Shaping a minibinder for a calcineurin-like phosphoesterase

A surface that mixes aromatic rings with charged side chains poses two chemical problems at once. A binder must cover the greasy patches, and it must supply partners for the polar groups that it takes away from water. The site considered here, on a calcineurin-like phosphoesterase domain-containing protein from Eubacteriales, is such a surface. All structures and effects on binding below came from computation rather than experiment.

Target sequence: MIYCMSDLHGELDFFQEMLEQIHFSDTDHLYILGDVIDRGTGGVDILEQIMDAPNITMLLGNHEQMCLSTLGPCNEVGARDLWRYNGGATTYRELLYHRTPQQRNRILRFLSGLPDHLELTVNGQKFHLVHGCPGEDPDTRIWGRVEPDSTSPYPDTVCIVGHTPTVFLTNKTDEDYSIWHGDGIIDIDCGCGHLNVMNRHLACLRLDDMAEFYVGGTIPS

Starting 64-residue minibinder: QIYEAVLIGMDVKQLIAEVRFQGKWVQGTADSLEIEGTEESVYLKVRAKANGKDVRAEANFEDL

Each substitution was made in the binder and judged against the best design so far, and only improvements were carried forward.

Round 1 changed valine 12 to alanine, in a loop where the valine rested against the target's Leu82 and Tyr85. The variant was a poorer predicted binder. It could not be placed reliably on the target, but alanine's lone methyl group probably covered too little of those two helix residues.

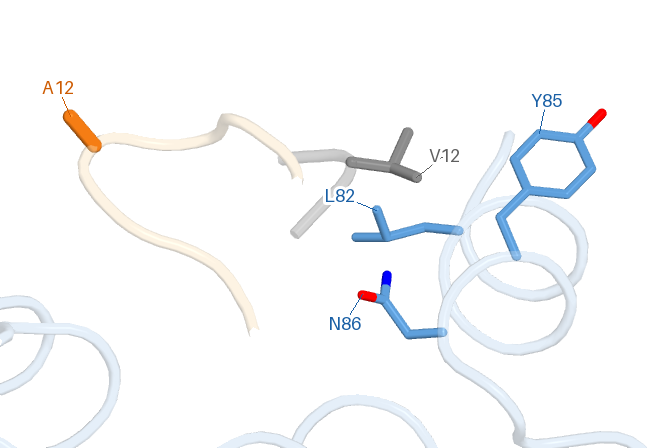
Valine 12 to alanine, laid onto the earlier pose, with the old side chain gray, the new one orange and target residues Leu82, Tyr85 and Asn86 blue. Here and below, any dashes link polar atoms that lie close in one sampled model; the text follows the consensus of the predictions, so the two can differ.

Round 2 changed valine 6 to glutamate on the first strand, where the valine had no consistent target contact. This came out ahead in the prediction and was kept. The glutamate made no lasting contact either, but the binder's Arg20 gained a salt bridge to the target's Asp174. Binder Trp25 traded packing on target Glu175 for Asp174, and binder Lys24 left target Thr173. Any benefit seems to have been indirect.

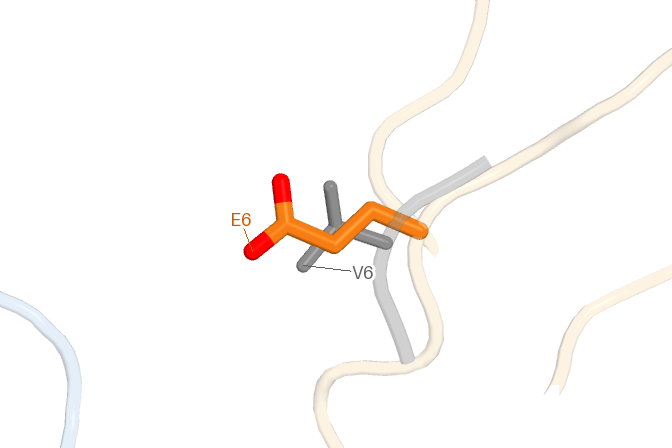
Valine 6 to glutamate, with no target residue near enough to draw.

Round 3 changed tryptophan 25 to alanine. From the third strand, the tryptophan lay against the target's Val167, Phe168, Tyr177 and Val197, and both touched and hydrogen-bonded to Asp174. The substitution was predicted to impair binding severely. No dependable arrangement emerged, plausibly because a broad hydrophobic patch had lost its cover.

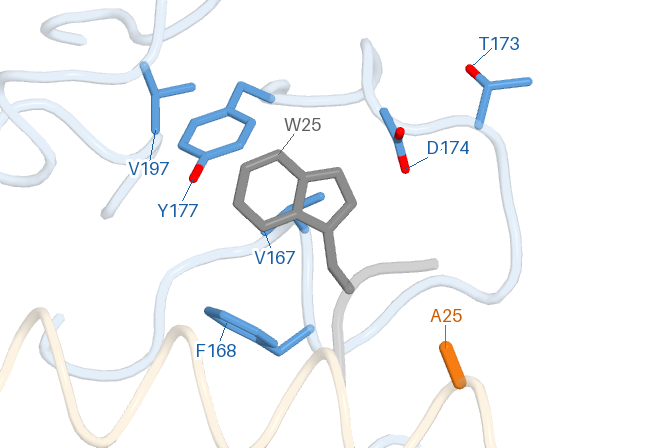
Tryptophan 25 to alanine, laid onto the earlier pose, among target residues Val167, Phe168, Tyr177 and Val197.

Round 4 changed the neighbouring valine 26 to alanine, where the valine only grazed the target's Phe168. The variant came out behind in the prediction, with its placement uncertain. So faint a contact explains little, although valine favors strands more than alanine does and may have steadied the fold.

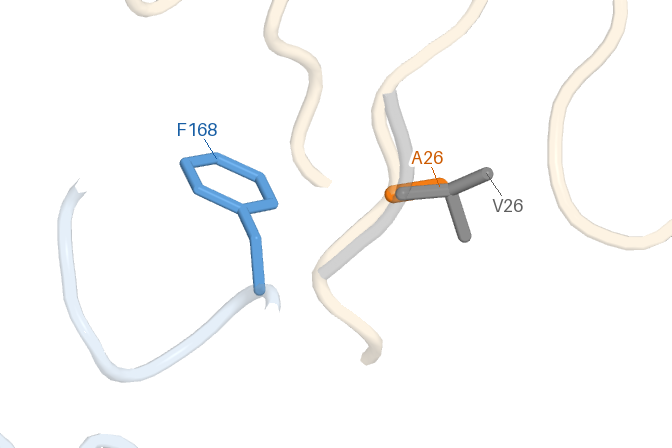
Valine 26 to alanine near the target's Phe168.

Round 5 changed tryptophan 25 to leucine, replacing the ring that spanned the target's hydrophobic patch and bonded to its Asp174. Predicted binding was about the same, so tryptophan stayed. Leucine still reached the target's Val167, Tyr177 and Val197 and added Glu175, but lost Phe168 and the hydrogen bonds. The binder's Arg20 moved its salt bridge from target Asp174 to Glu175. A fairly large hydrophobic side chain apparently sufficed, even without an aromatic ring.

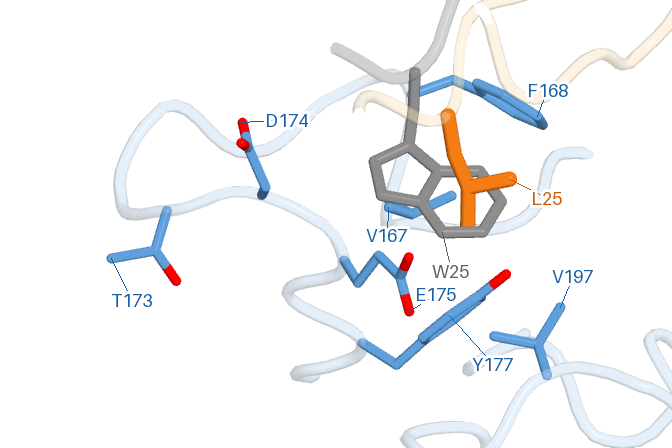
Tryptophan 25 to leucine among target residues Val167, Phe168, Asp174, Glu175, Tyr177 and Val197.

Round 6 changed tryptophan 25 to proline, again over the patch around the target's Val167 and Tyr177. This was a far poorer predicted binder, with no trustworthy placement. Proline lacks the reach of leucine or tryptophan, and having no backbone amide hydrogen, it may also have disrupted the strand.

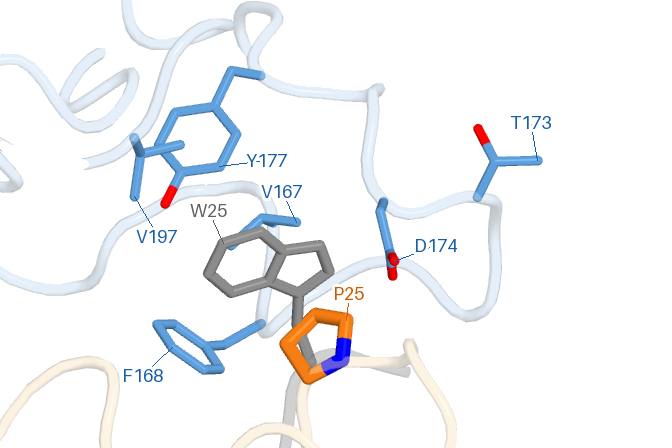
Tryptophan 25 to proline, laid onto the earlier pose, among target residues Val167, Phe168, Tyr177 and Val197.

Round 7 changed isoleucine 35 to tryptophan on the fourth strand, where the isoleucine leaned on the target's Tyr85. The prediction put the variant behind. Tryptophan kept that packing and added a hydrogen bond to Tyr85, while binder Ile8 and Phe61 picked up target Val197 and Tyr85, respectively. However, binder Val12 lost its backbone hydrogen bond to target Asn86, and binder Gln14 left target Trp143. The larger ring may have shifted the binder at that loop's expense.

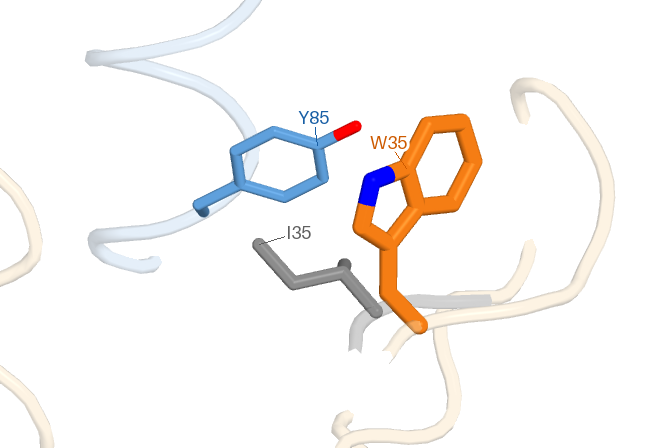
Isoleucine 35 to tryptophan beside the target's Tyr85.

Round 8 changed glutamine 14 to phenylalanine, at a loop position lying against the target's Trp143. This was predicted to impair binding, and the complex was left unresolved. Aromatic rings can stack, but a rigid ring perhaps fitted less well here than a flexible, polar amide.

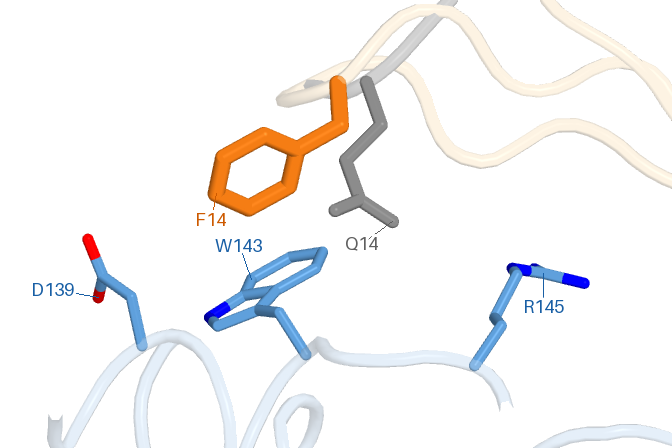
Glutamine 14 to phenylalanine near target residues Asp139, Trp143 and Arg145.

Round 9 changed valine 12 to lysine. The valine touched the target's Leu82 and Tyr85, and its backbone hydrogen-bonded to Asn86. The variant fell far behind in the prediction and found no convincing orientation. Together with the alanine result, this suggested a need for compact nonpolar bulk, in a spot where shielding a charge from water would be costly.

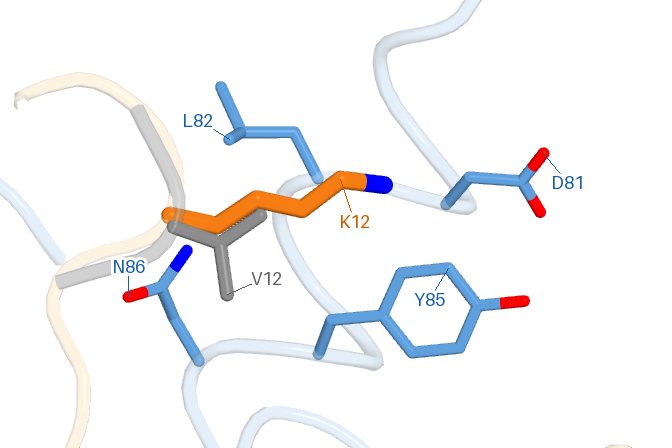
Valine 12 to lysine near target residues Asp81, Leu82, Tyr85 and Asn86.

Round 10 changed glycine 37 to tyrosine on the fourth strand, where the glycine just brushed the target's Arg84. The result was a much poorer predicted binder. Its contacts could not be assigned, but the large ring may have crowded the facing target helix.

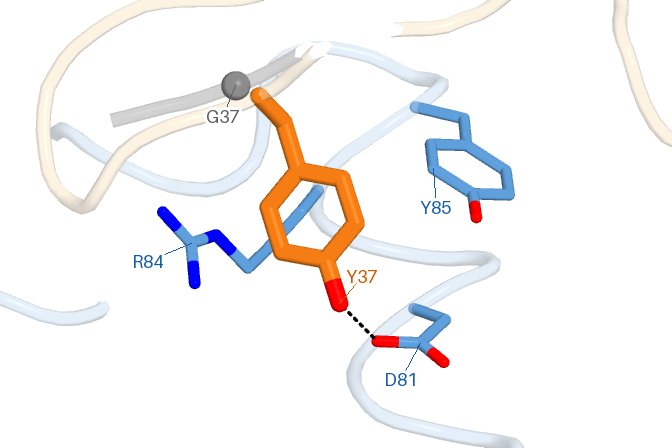
Glycine 37 to tyrosine near target residues Asp81, Arg84 and Tyr85.

Round 11 changed isoleucine 8 to leucine, where the first strand met the target's His194. The substitution was predicted to impair binding and left the docking uncertain. Since the two residues are isomers, shape was the likely issue: isoleucine branches closer to the backbone, which may suit both the strand and this contact.

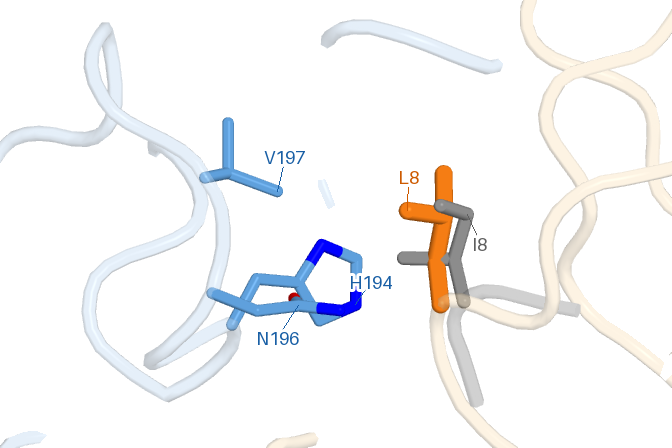
Isoleucine 8 to leucine near target residues His194, Asn196 and Val197.

Round 12 changed threonine 38 to glutamine on the fourth strand, where the threonine's backbone hydrogen-bonded to the target's Arg84. This came out behind in the prediction, without a reliable model of the complex. Glutamine has the same backbone groups, so threonine's branched side chain may have helped by holding them in position.

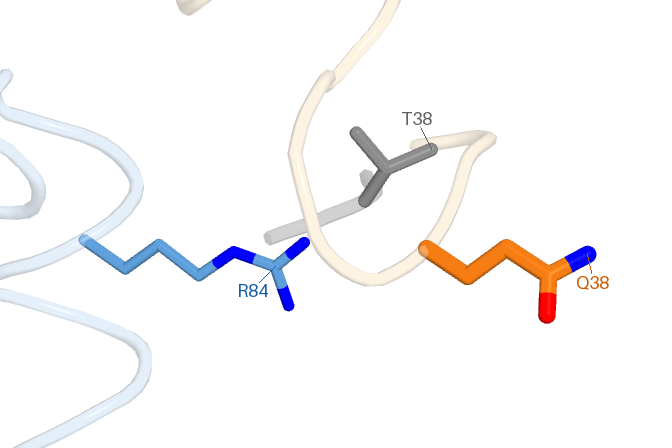
Threonine 38 to glutamine beside the target's Arg84.

Round 13 changed phenylalanine 61 to valine, at a loop position with no persistent target contact. The variant was a better predicted binder and became the best design so far, retaining Glu6. The new valine settled against the target's Tyr85, and binder Val12 gained packing on target Asn86. The smaller side chain probably fitted more comfortably beside this helix.

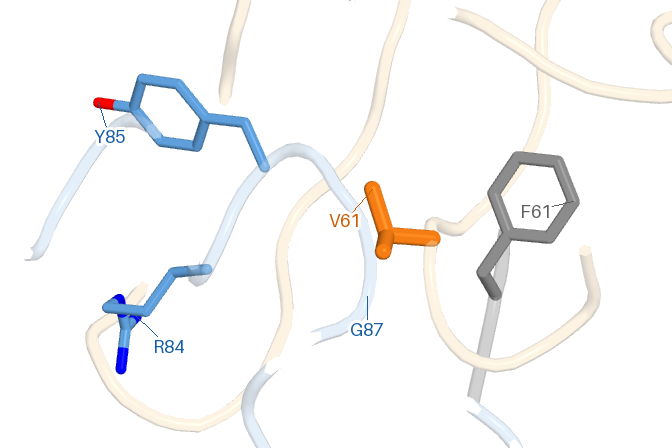
Phenylalanine 61 to valine near target residues Arg84, Tyr85 and Gly87.

Round 14 changed isoleucine 8 to arginine, where the isoleucine now contacted both His194 and Val197 of the target. This was predicted to impair binding greatly, and no credible placement resulted. A position sensitive even to leucine presumably had little tolerance for a long, charged side chain.

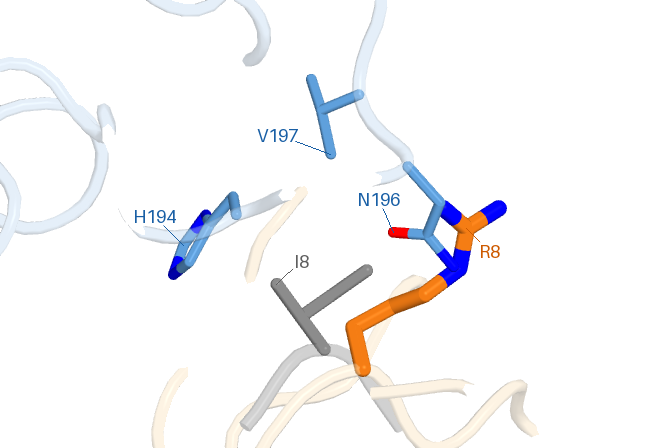
Isoleucine 8 to arginine near target residues His194, Asn196 and Val197.

Round 15 changed glycine 37 to aspartate. In the best design so far, the glycine made no regular contact with the target. The substitution was predicted to improve binding and was carried forward. Aspartate formed a salt bridge with the target's Arg84, and both hydrogen-bonded to and packed against Tyr85. These gains apparently outweighed the nearby like charge of target Asp81. Unlike tyrosine, a short acid could probably find partners here without crowding the helix.

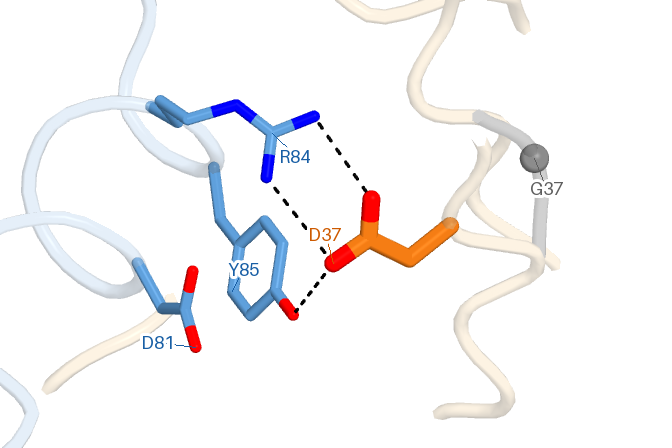
Glycine 37 to aspartate near target residues Asp81, Arg84 and Tyr85.

Round 16 changed leucine 64 to isoleucine at the binder's C terminus, which skimmed the target's Arg39, Leu195 and Asn196. The two designs came out about level in the prediction, and leucine remained. Isoleucine made similarly light contacts, adding target Gly193, while the backbone of binder Leu7 gained a hydrogen bond to target Asn196. The terminus was perhaps too loosely engaged for branching to matter.

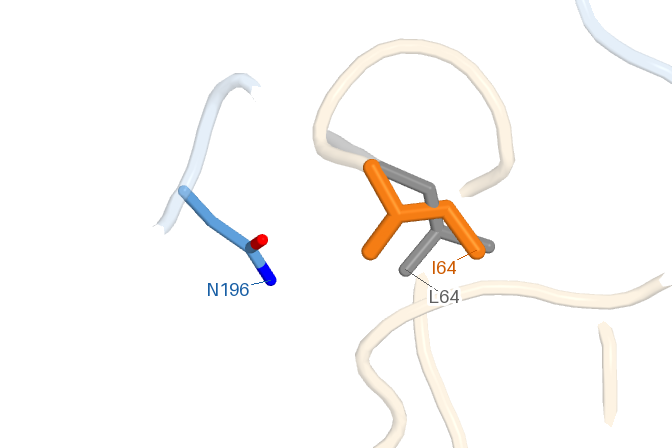
Leucine 64 to isoleucine near the target's Asn196.

Round 17 changed arginine 20 to lysine on the second strand, where the arginine by now made only glancing contact with the target's Glu175. Predicted binding was essentially unchanged, so arginine was retained. Lysine lightly touched target Asp174 instead, suggesting that either positive side chain could sit beside this acidic loop.

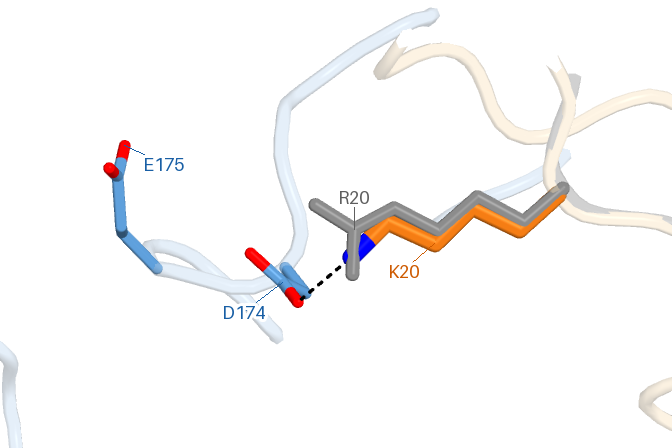
Arginine 20 to lysine near target residues Asp174 and Glu175.

The best design overall was that of round 15, combining valine 6 to glutamate, phenylalanine 61 to valine and glycine 37 to aspartate. It was a far better predicted binder than the start, with a confidently modelled interface.

Final sequence: QIYEAELIGMDVKQLIAEVRFQGKWVQGTADSLEIEDTEESVYLKVRAKANGKDVRAEANVEDL

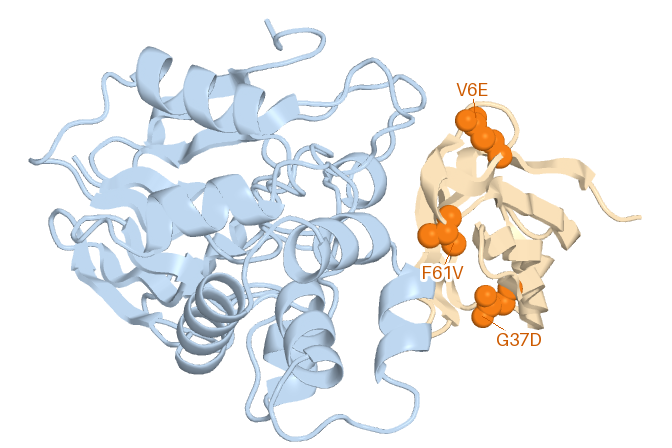
The final complex, with the target pale blue, the binder pale orange and the side chains that differ from the start as orange spheres.

For this target, the predictions favor well-fitted hydrophobic side chains at three binder positions: tryptophan or leucine at 25 over the target's Val167, Tyr177 and Val197, valine at 12 against its Leu82 and Tyr85, and isoleucine at 8 beside its His194. Around the target's Arg84 and Tyr85, they favor modest side chains, namely the binder's nonpolar Ile35 and Val61 and its acidic Asp37. They also prefer Glu6, Gln14, Val26 and Thr38 in the binder to the alternatives compared, while positions 20 and 64 tolerated conservative substitutions. The binder's Glu18 and Gln27 supplied modelled polar partners for the target's Arg145, although neither was varied.

The predictions argue against alanine at binder positions 12, 25 or 26, proline at 25, long positive side chains at 8 or 12, and bulky aromatic rings at 14, 35, 37 or 61. Overall, they favor nonpolar groups sized to each patch, with charge placed where the target offers an opposite charge to meet it.